# A helical minibinder against an archaeal glycine cleavage H protein

A phenylalanine projects from a strand at the heart of this site, with valines and glutamates around it. It belongs to the probable glycine cleavage system H protein of an Altiarchaeota archaeon, here paired with a 68-residue minibinder. All structures and binding effects are computed rather than measured, and may be mistaken.

Target sequence: MKMELPKNLRYNEYVWVKVEGKKATLGMTDYGLQQIKEIVFIELPKVGQSVRKGEEFTVLESVKWSGRISSPISGKVIEVHEELFDDPSTINRDPYGEGWICRIELSDSNELKELMDYGKATKWVEENL

Starting binder: RAVLTPKRVRTLELHVAAVGERRGVTEPAKLAAIVEEILDLLGPDGTLRTQAEYRAAVNALVERARRQ

Folding the sequences together gives this model.
């Protein structure tokens, strides 16, 4: 069964972003997780940490993949979903809900223009995955 | 030796097994020994304090086992 992408998010290959004013919530896309498989470890960012677009904000481990995930946006981490460390497969079970990783206070909202909206992301997934 | 919830211990076991699978270390006894060593390092007299240190320890112990 094909999962429809949420319409109110911005996307790149691995990361979704939900924008609420100057606050952005980040998590992993379901289609990116299809490539990674079940997450068994996450290294979470820290509250107060500054992140620039292109900098790695989290580290993931799975059976198939180990790597760092880059942030598509710049800002300061203001909230972290600490419970993910104890049960990282929550990300796989509910990527767009309880699988959220951190919230960032945006420093440059223009960076959002480089992310795909719902329509572009849906087409990108159909053409590339 | 650390006292972790059963869920957290299972997550550690899965983590070690996943890294082992990717690096060609699949013998259950080797994986169990790595888990036990990590649990000791997480205990009150152990040296692991951060998530980054935890991950690095898992990777290092699996690599050591791969070379044996």
């Amino acid at each position: 069964m094909k999962m429809e992408l949420p319409k109110n998010l911005r996307y790149n290959e691995y990361v979704w972003v939900k924008v609420e004013g100057k606050k952005a919530t980040l998590g992993m896309t379901d289609y990116g997780l299809q490539q990674i498989k079940e997450i068994v470890f996450i290294e979470l960012p820290k509250v107060g940490q500054s992140v620039r677009k292109g900098e790695e904000f989290t580290v993931l481990e799975s059976v198939k993949w180990s790597g760092r995930i880059s942030s598509p946006i710049s800002g300061k981490v203001i909230e972290v979903h600490e419970e993910l460390f104890d049960d990282p497969s929550t990300i796989n079970r509910d990527p767009y809900g309880e699988g959220w990783i951190c919230r960032i206070e945006l420093s440059d909202s223009n960076e959002l223009k480089e992310l795909m909206d719902y329509g572009k992301a849906t087409k990108w997934v159909e053409e590339n995955l | 030796r650390a006292v972790l919830t059963p869920k957290r211990v299972r997550t550690l076991e899965l983590h070690v097994a996943a890294v082992g699978e990717r690096r060609g270390v699949t013998e259950p006894a080797k994986l169990a020994a790595i888990v036990e060593e990590i649990l000791d390092l997480l205990g009150p007299d152990g040296t692991l304090r951060t998530q980054a240190e935890y991950r690095a320890a898992v990777n290092a112990l699996v690599e050591r086992a791969r070379r044996q």

That phenylalanine is target Phe41, and the binder meets it with His15 from helix 1 and Tyr54 and Arg55 from helix 3. Around this core, binder Lys7 and Arg8 pair with target Asp87 and Asp86, respectively, while binder Arg22 and Arg55 share target Glu61.

Each variant is built on the incumbent, the best design so far, and its substitutions are carried forward only if it ranks higher. Residues belong to the binder unless marked as the target's.

## 1. p.Ala18Gln

Ala18, on helix 1, rests against target Val63. The p.Ala18Gln variant's affinity is estimated to be lower than the incumbent's. Glutamine keeps that contact and hydrogen-bonds to the valine's backbone, but Arg22 leaves the valine and Arg8 loses its salt bridge to target Asp86. Those losses may outweigh the new bond.

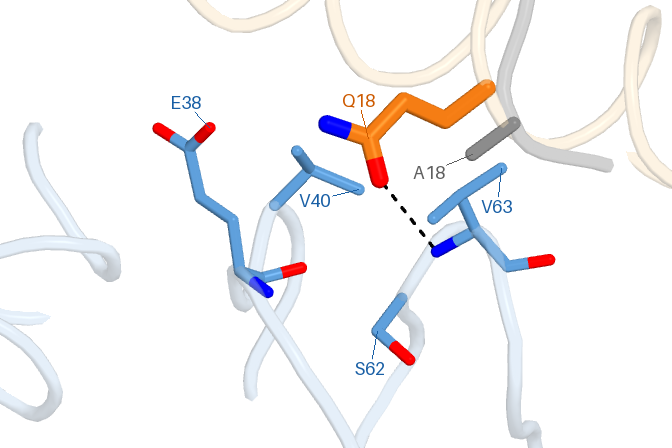
p.Ala18Gln, with the old side chain gray, the new one orange, and target Glu38, Val40, Ser62 and Val63 blue. Dashes in these pictures mark polar contacts in a single prediction; a bond that most other predictions lack is treated as absent in the text.

## 2. p.Leu14His and p.Ala52Val

Leu14 on helix 1 lies against target Val40, and Ala52 on helix 3 grazes target Glu43. From what the model says, this pair likely diminishes binding. His14 still meets the valine and Val52 settles against the glutamate, while Arg8 comes off target Phe85. A polar ring may suit the valine less well than leucine does, though neither substitution is tested alone.

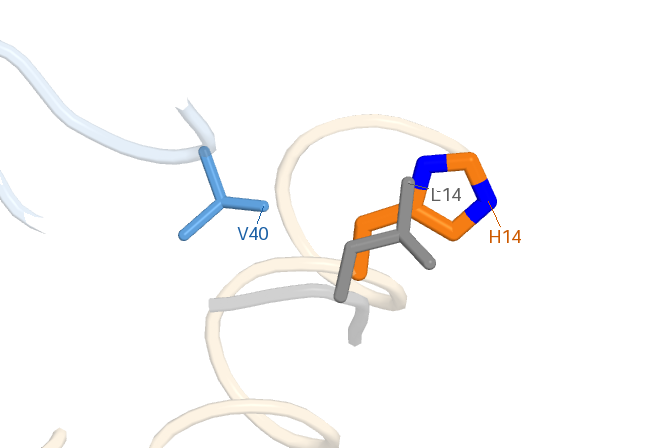
p.Leu14His beside target Val40.

## 3. p.Arg8Met and p.Gln51Ile

Arg8 on helix 1 lies along target Phe85 and its salt-bridge partner, Asp86. Gln51 on helix 3 contacts target Glu43 and Phe85 and hydrogen-bonds to the backbone of target Leu44. Where both substitutions are made, predicted affinity falls steeply. The binder can no longer be placed reliably, so there are no new contacts to read. Neither hydrophobic side chain could reproduce its predecessor's polar interaction, which may be the trouble.

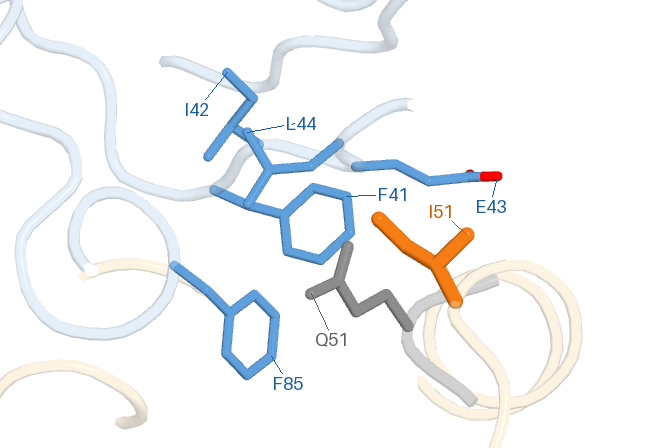
p.Gln51Ile, laid onto the earlier design's pose, with target Phe41, Ile42, Glu43, Leu44 and Phe85.

## 4. p.Asn59His

Asn59, on helix 3, only just reaches target Glu61. Were the binder to take on p.Asn59His, the expected result would be an improvement in binding, and this variant becomes the incumbent. Histidine lies against the glutamate and hydrogen-bonds to it. With nothing else substituted, the gain belongs to this position, probably because the imidazole brings a donor within reach of the carboxylate.

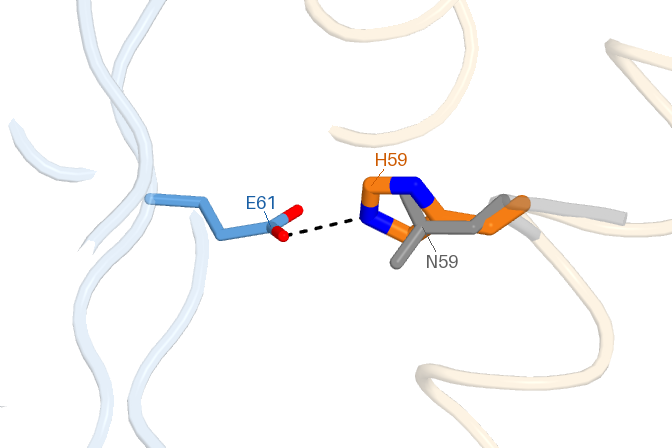
p.Asn59His beside target Glu61.

## 5. p.Arg8Leu and p.Tyr54Pro

Arg8 contacts target Phe85 and Asp86, while Tyr54 in this incumbent spans target Phe41 and Phe85. The binder bearing both substitutions is predicted to engage the target less tightly than the incumbent does. Leu8 keeps only target Phe85, Pro54 hardly reaches either ring, and Gln51 loses its packing and backbone bond. Proline removes an aromatic surface and may also distort helix 3, which could explain the effect on Gln51.

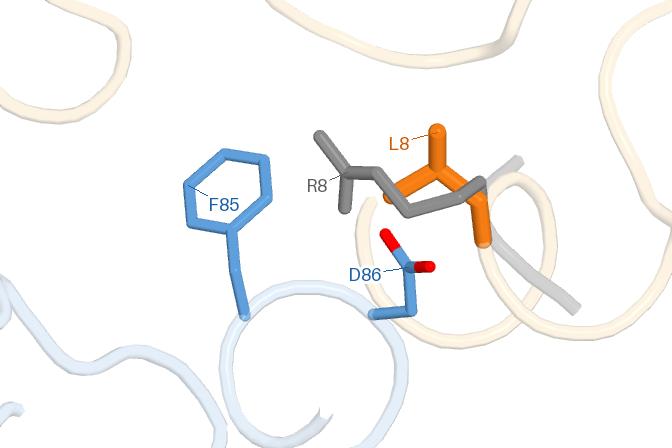
p.Arg8Leu with target Phe85 and Asp86.

## 6. p.Arg8Glu and p.Arg55Leu

Arg8 pairs with target Asp86. Arg55 stretches across target Phe41, Val59 and Glu61, forming a salt bridge with the glutamate and a hydrogen bond with target Ser66, though it sits near the like charge of target Arg68. This variant's affinity is estimated to be far below the incumbent's. Glu8 puts a negative charge beside the aspartate, and Leu55 retains only packing against target Phe41 and Glu61. Repulsion and lost polar bonds plausibly both contribute.

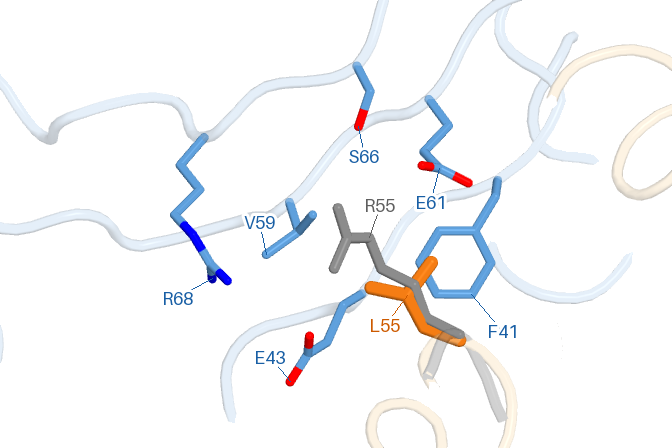
p.Arg55Leu with target Phe41, Glu43, Val59, Glu61, Ser66 and Arg68.

## 7. p.Arg8Lys and p.Arg22Leu

Arg8 touches target Phe85 and Asp86. Further along helix 1, Arg22 engages the target through a salt bridge to Glu61, a bond to the Ser62 backbone and contact with Val63. According to the model, these substitutions likely have little net effect on binding, so the incumbent stays.

Lys8 preserves the aspartate salt bridge, and Leu22 leans on target Val63 and Lys64. Thr11 and Ala18 gain packing while His15 and Gln51 lose some, so the changes may simply balance.

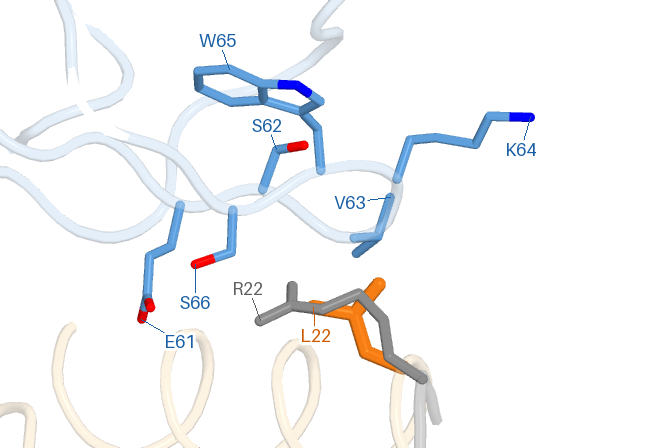
p.Arg22Leu beside target Glu61 through Ser66.

## 8. p.Gln51Phe and p.Arg55Leu

Gln51 bonds to the backbone of target Leu44, and Arg55 to target Glu61 and Ser66. With both replaced, computed affinity drops sharply. Phe51 contacts target Glu43, Leu44 and Phe85, and Leu55 contacts target Phe41 and Glu61, but the polar bonds are gone and Arg22 leaves target Val63. Hydrophobic contact seems a poor exchange for directional bonds along these strands.

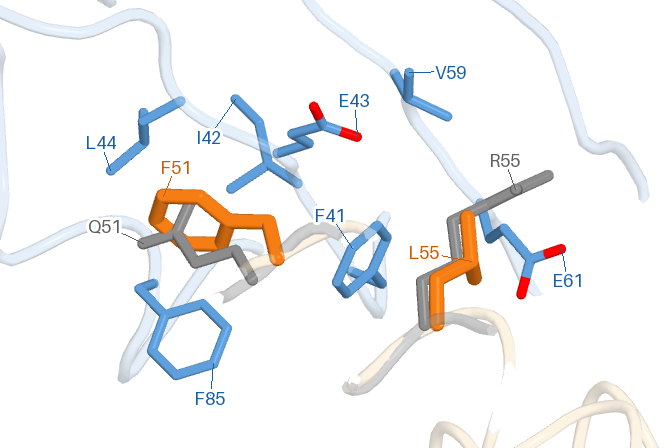
p.Gln51Phe and p.Arg55Leu with target Phe41 through Leu44, Val59, Glu61 and Phe85.

## 9. p.Ala18Val

Ala18 offers just a methyl group to target Val63. Were the binder to take on valine here, the predicted result would be essentially no change in binding, and alanine is retained. Val18 reaches target Val40 as well, while Arg22 shifts from target Val63 to Trp65. There appears to be room for a small branched side chain, but little reward.

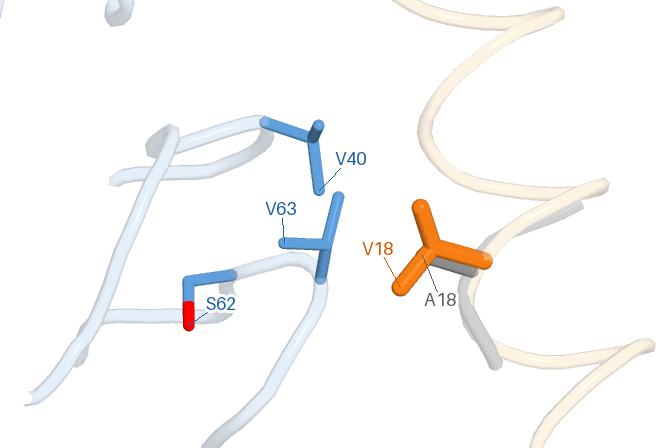
p.Ala18Val with target Val40, Ser62 and Val63.

## 10. p.His15Arg and p.Tyr54Leu

His15 sits against target Val40, Phe41 and Glu61, hydrogen-bonding to the last, and Tyr54 covers target Phe41 and Phe85. The binder bearing this pair is modelled as engaging the target far less tightly than the incumbent. Arg15 keeps the hydrophobic contacts but, despite its charge, misses the glutamate. Leu54 merely brushes target Phe85, and Leu14 leaves target Val40. Thinner packing around the central phenylalanine is a likely part of the cost.

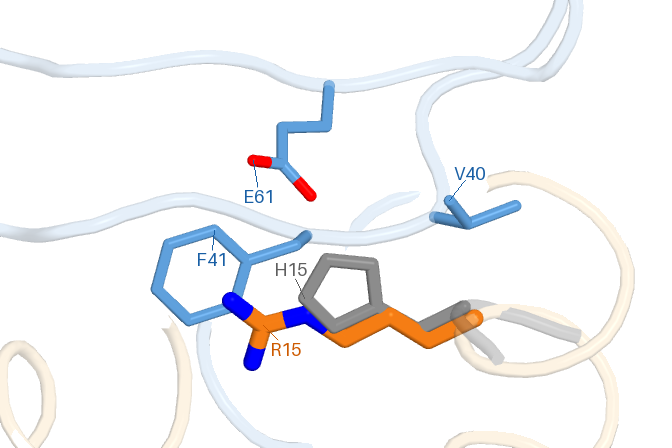
p.His15Arg with target Val40, Phe41 and Glu61.

## 11. p.His15Met and p.Ala52Lys

His15 contacts target Val40, Phe41 and Glu61, while Ala52 is at the fringe of target Glu43. Where these substitutions are made, predicted affinity is roughly preserved, and neither is kept. Met15 holds the valine and phenylalanine, Lys52 lies against target Glu43 without a salt bridge, and Arg22 leaves target Val63. Either the histidine's hydrogen bond is dispensable or the lysine makes up for it.

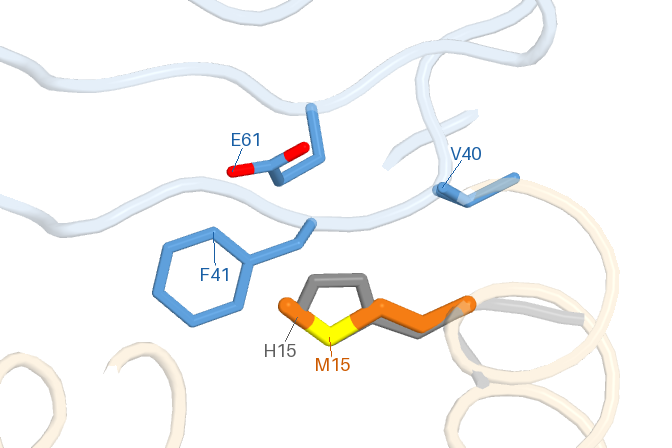
p.His15Met with target Val40, Phe41 and Glu61.

## 12. p.Ala52Ser

Ala52 makes only glancing contact with target Glu43. Were it to become serine, binding would be expected to stay about the same, so the incumbent stands. Ser52 is just as marginal a neighbour, which suggests that its hydroxyl finds nothing useful to hold.

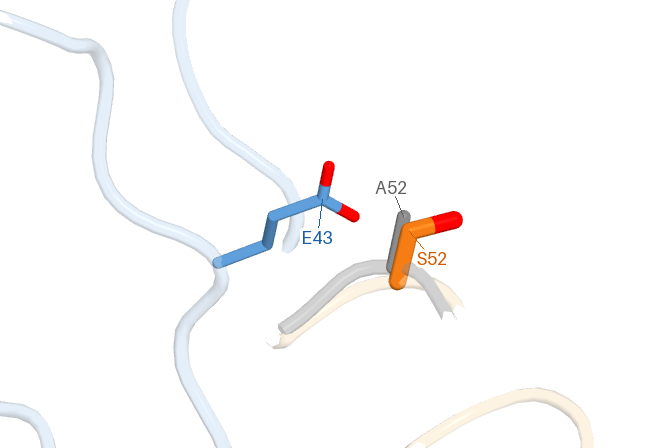
p.Ala52Ser beside target Glu43.

## 13. p.Ala18Tyr and p.Gln51Leu

Ala18 faces target Val63, and Gln51 reaches past target Glu43 and Phe85 to the Leu44 backbone. The doubly substituted binder is predicted to hold the target far less tightly than the incumbent does. No dependable arrangement of the complex emerges. Tyrosine may crowd the valine's loop, and leucine's side chain cannot make the backbone bond, but the effects cannot be separated.

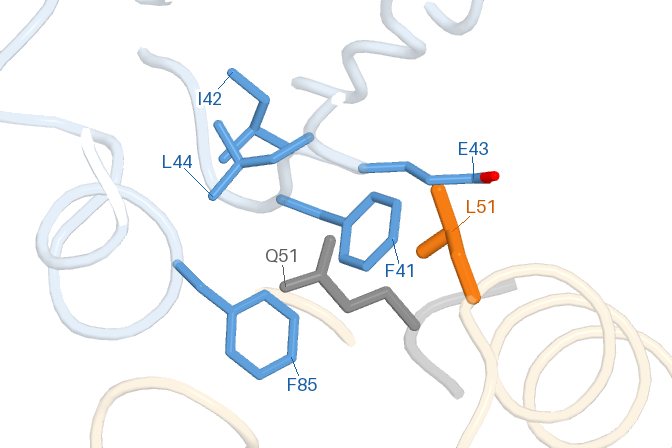
p.Gln51Leu, superposed on the earlier design's pose, with target Phe41 through Leu44 and Phe85.

## 14. p.Gln51Phe and p.Tyr54Lys

Gln51 and Tyr54, a helical turn apart, share target Phe85; the glutamine also bonds to target Leu44, and the tyrosine meets target Phe41. This variant's affinity is estimated to be lower than the incumbent's. Phe51 spreads over target Phe41 through Leu44 and Phe85, whereas Lys54 touches only the last. The new ring's broad contact apparently cannot repay the loss of both the backbone bond and the tyrosine.

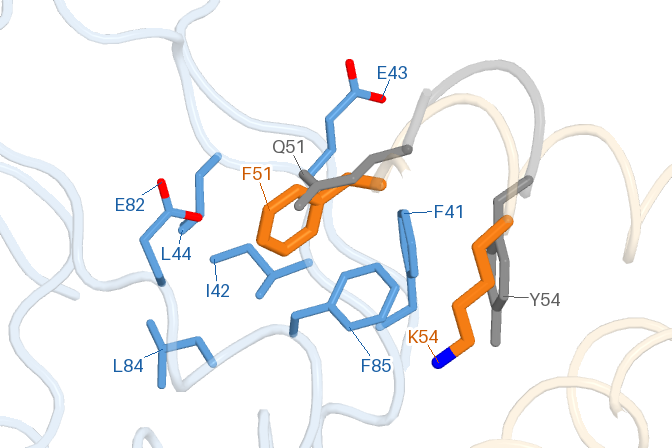
p.Gln51Phe and p.Tyr54Lys with target Phe41 through Leu44, Glu82, Leu84 and Phe85.

## 15. p.Ala18Gln and p.Gln51Glu

Ala18 touches target Val63, and Gln51 lies against target Glu43 while bonding to the adjacent backbone. With both substitutions, the binder is expected to engage the target much more weakly than the incumbent, and its position becomes uncertain. p.Ala18Gln is already unfavorable alone in the starting design. Glu51 may add to that by bringing one carboxylate near another and removing the amide's hydrogen-bond donor.

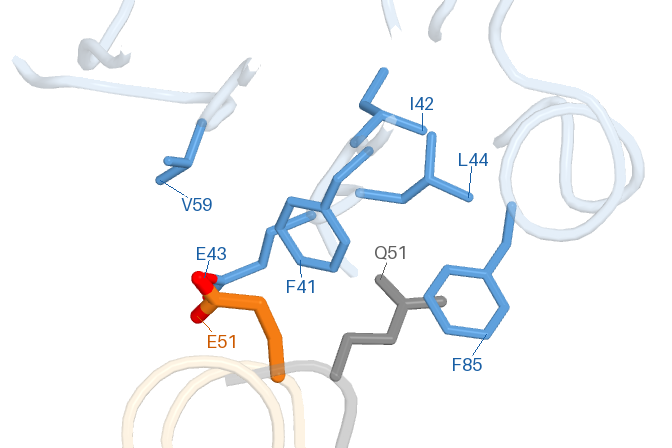
p.Gln51Glu, laid onto the earlier design's pose, with target Phe41 through Leu44, Val59 and Phe85.

## 16. p.His15Asp and p.Arg22Tyr

His15 and Arg22 both hold target Glu61, by hydrogen bond and salt bridge respectively. The variant's estimated affinity is far lower than the incumbent's. The model cannot settle on a bound geometry. Electrostatics is a reasonable suspect, since the pair adds a negative charge and removes a positive one near the same glutamate.

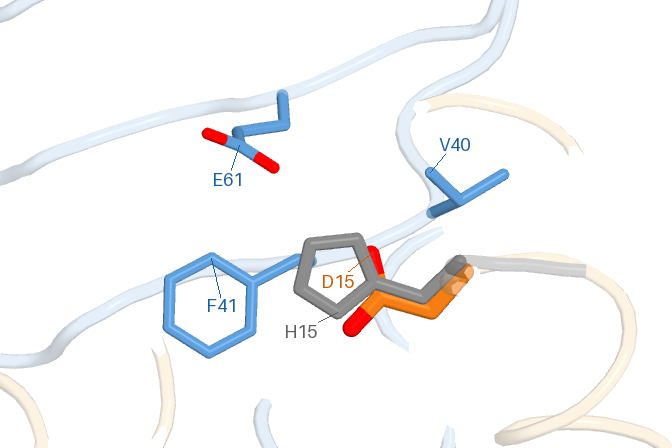
p.His15Asp, superposed on the earlier design's pose, with target Val40, Phe41 and Glu61.

## 17. p.Ala18Arg and p.Arg55Gln

Ala18 sits against target Val63, while Arg55 crosses target Phe41 and Val59 to pair with Glu61. From what the model says, these substitutions likely diminish binding greatly. The resulting placement is too doubtful for contacts to be assigned. Glutamine lacks arginine's reach and charge, and a long side chain at position 18 may be awkward too.

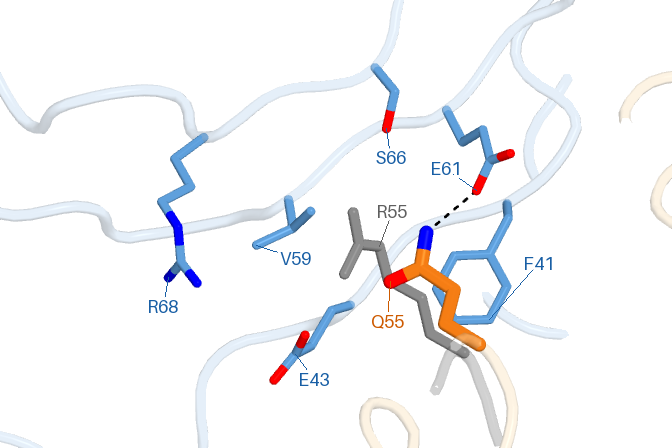
p.Arg55Gln with target Phe41, Glu43, Val59, Glu61, Ser66 and Arg68.

## 18. p.Val9Arg and p.Val19Phe

On helix 1, Val9 has no consistent target contact and Val19 only skims target Glu61. Where both substitutions are made, predicted affinity climbs, and they join His59 in a new incumbent. Neither new side chain holds the target steadily. Arg22 moves from target Val63 to Trp65 and bonds to target Ser66, while Arg55 gives up its bond to that serine and Leu14 leaves target Val40. The contacts do not clearly explain the gain, which may be indirect.

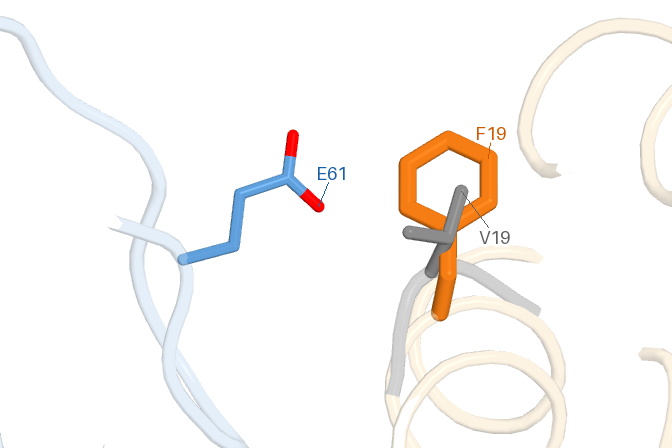
p.Val19Phe with target Glu61.

## 19. p.Arg8Ala and p.Arg22Lys

Arg8 still pairs with target Asp86, and Arg22 now lies on target Lys64 and Trp65 and bonds to target Ser66. Were the binder to take on both substitutions, the predicted result would be better binding, so both are carried forward.

Lys22 keeps the contact with target Lys64 and the serine bond, and adds hydrogen bonds to the backbone of target Ser62 and Trp65. Ala8 touches the aspartate without a salt bridge, Thr11 closes against it too, and Leu14 regains target Val40. Lysine's compact ammonium group may suit this loop's carbonyls, and alanine may let helix 1 sit closer, but neither can be credited alone.

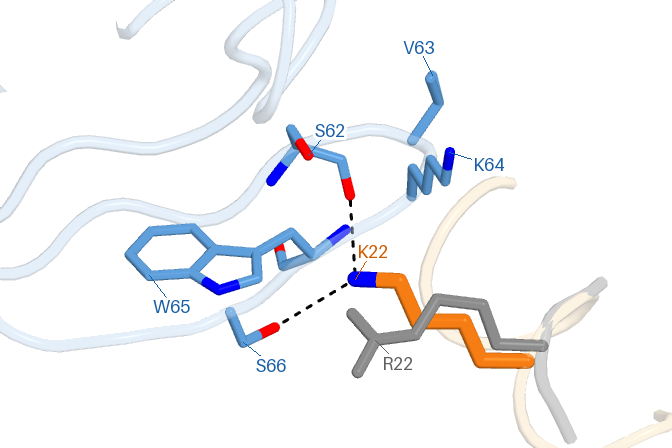
p.Arg22Lys beside target Ser62 through Ser66.

## The resulting design

Variant 19 is the best overall, carrying p.Arg8Ala, p.Val9Arg, p.Val19Phe, p.Arg22Lys and p.Asn59His. It is predicted to bind far better than the starting design, with a confidently modelled interface.

Final binder: RAVLTPKARRTLELHVAAFGEKRGVTEPAKLAAIVEEILDLLGPDGTLRTQAEYRAAVHALVERARRQ

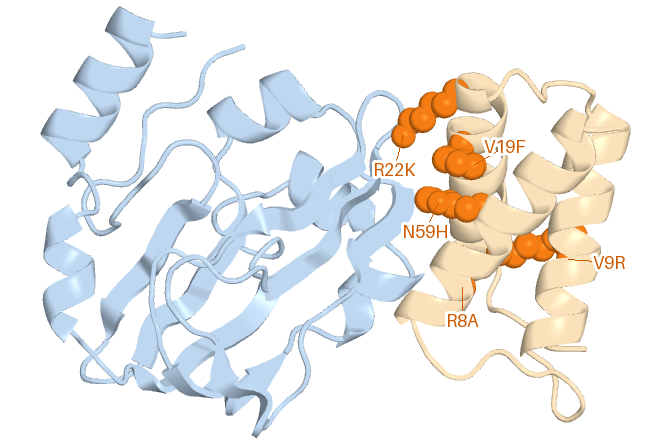
The whole final complex, with the target pale blue, the binder pale orange and side chains that differ from the start as orange spheres.

## What this target wants

The predictions favor a binder that covers target Phe41 and satisfies the polar groups around it. On helix 3, that means an amide at 51 for the backbone of target Leu44, an aromatic ring at 54 across target Phe41 and Phe85, and arginine at 55 for target Glu61. Every variant altering these positions fares worse, although each carries a second substitution. Histidine at 59, bonding to the same glutamate, is the one gain traced to a single change.

On helix 1, the favored design has Leu14 against target Val40, histidine or perhaps methionine at 15, a small residue at 18 beside target Val63, and Lys22 bonding along target Ser62 to Ser66. Lys7 and Thr11 hold target Asp86 to Pro88, though neither is varied. The salt bridge from position 8 appears dispensable, and position 52 seems peripheral.

The predictions argue against acidic side chains facing target Glu43, Glu61 or Asp86, against proline within helix 3, and against long or bulky residues at 18. They also disfavor trading the polar bonds at 51 and 55 for hydrophobic contact alone.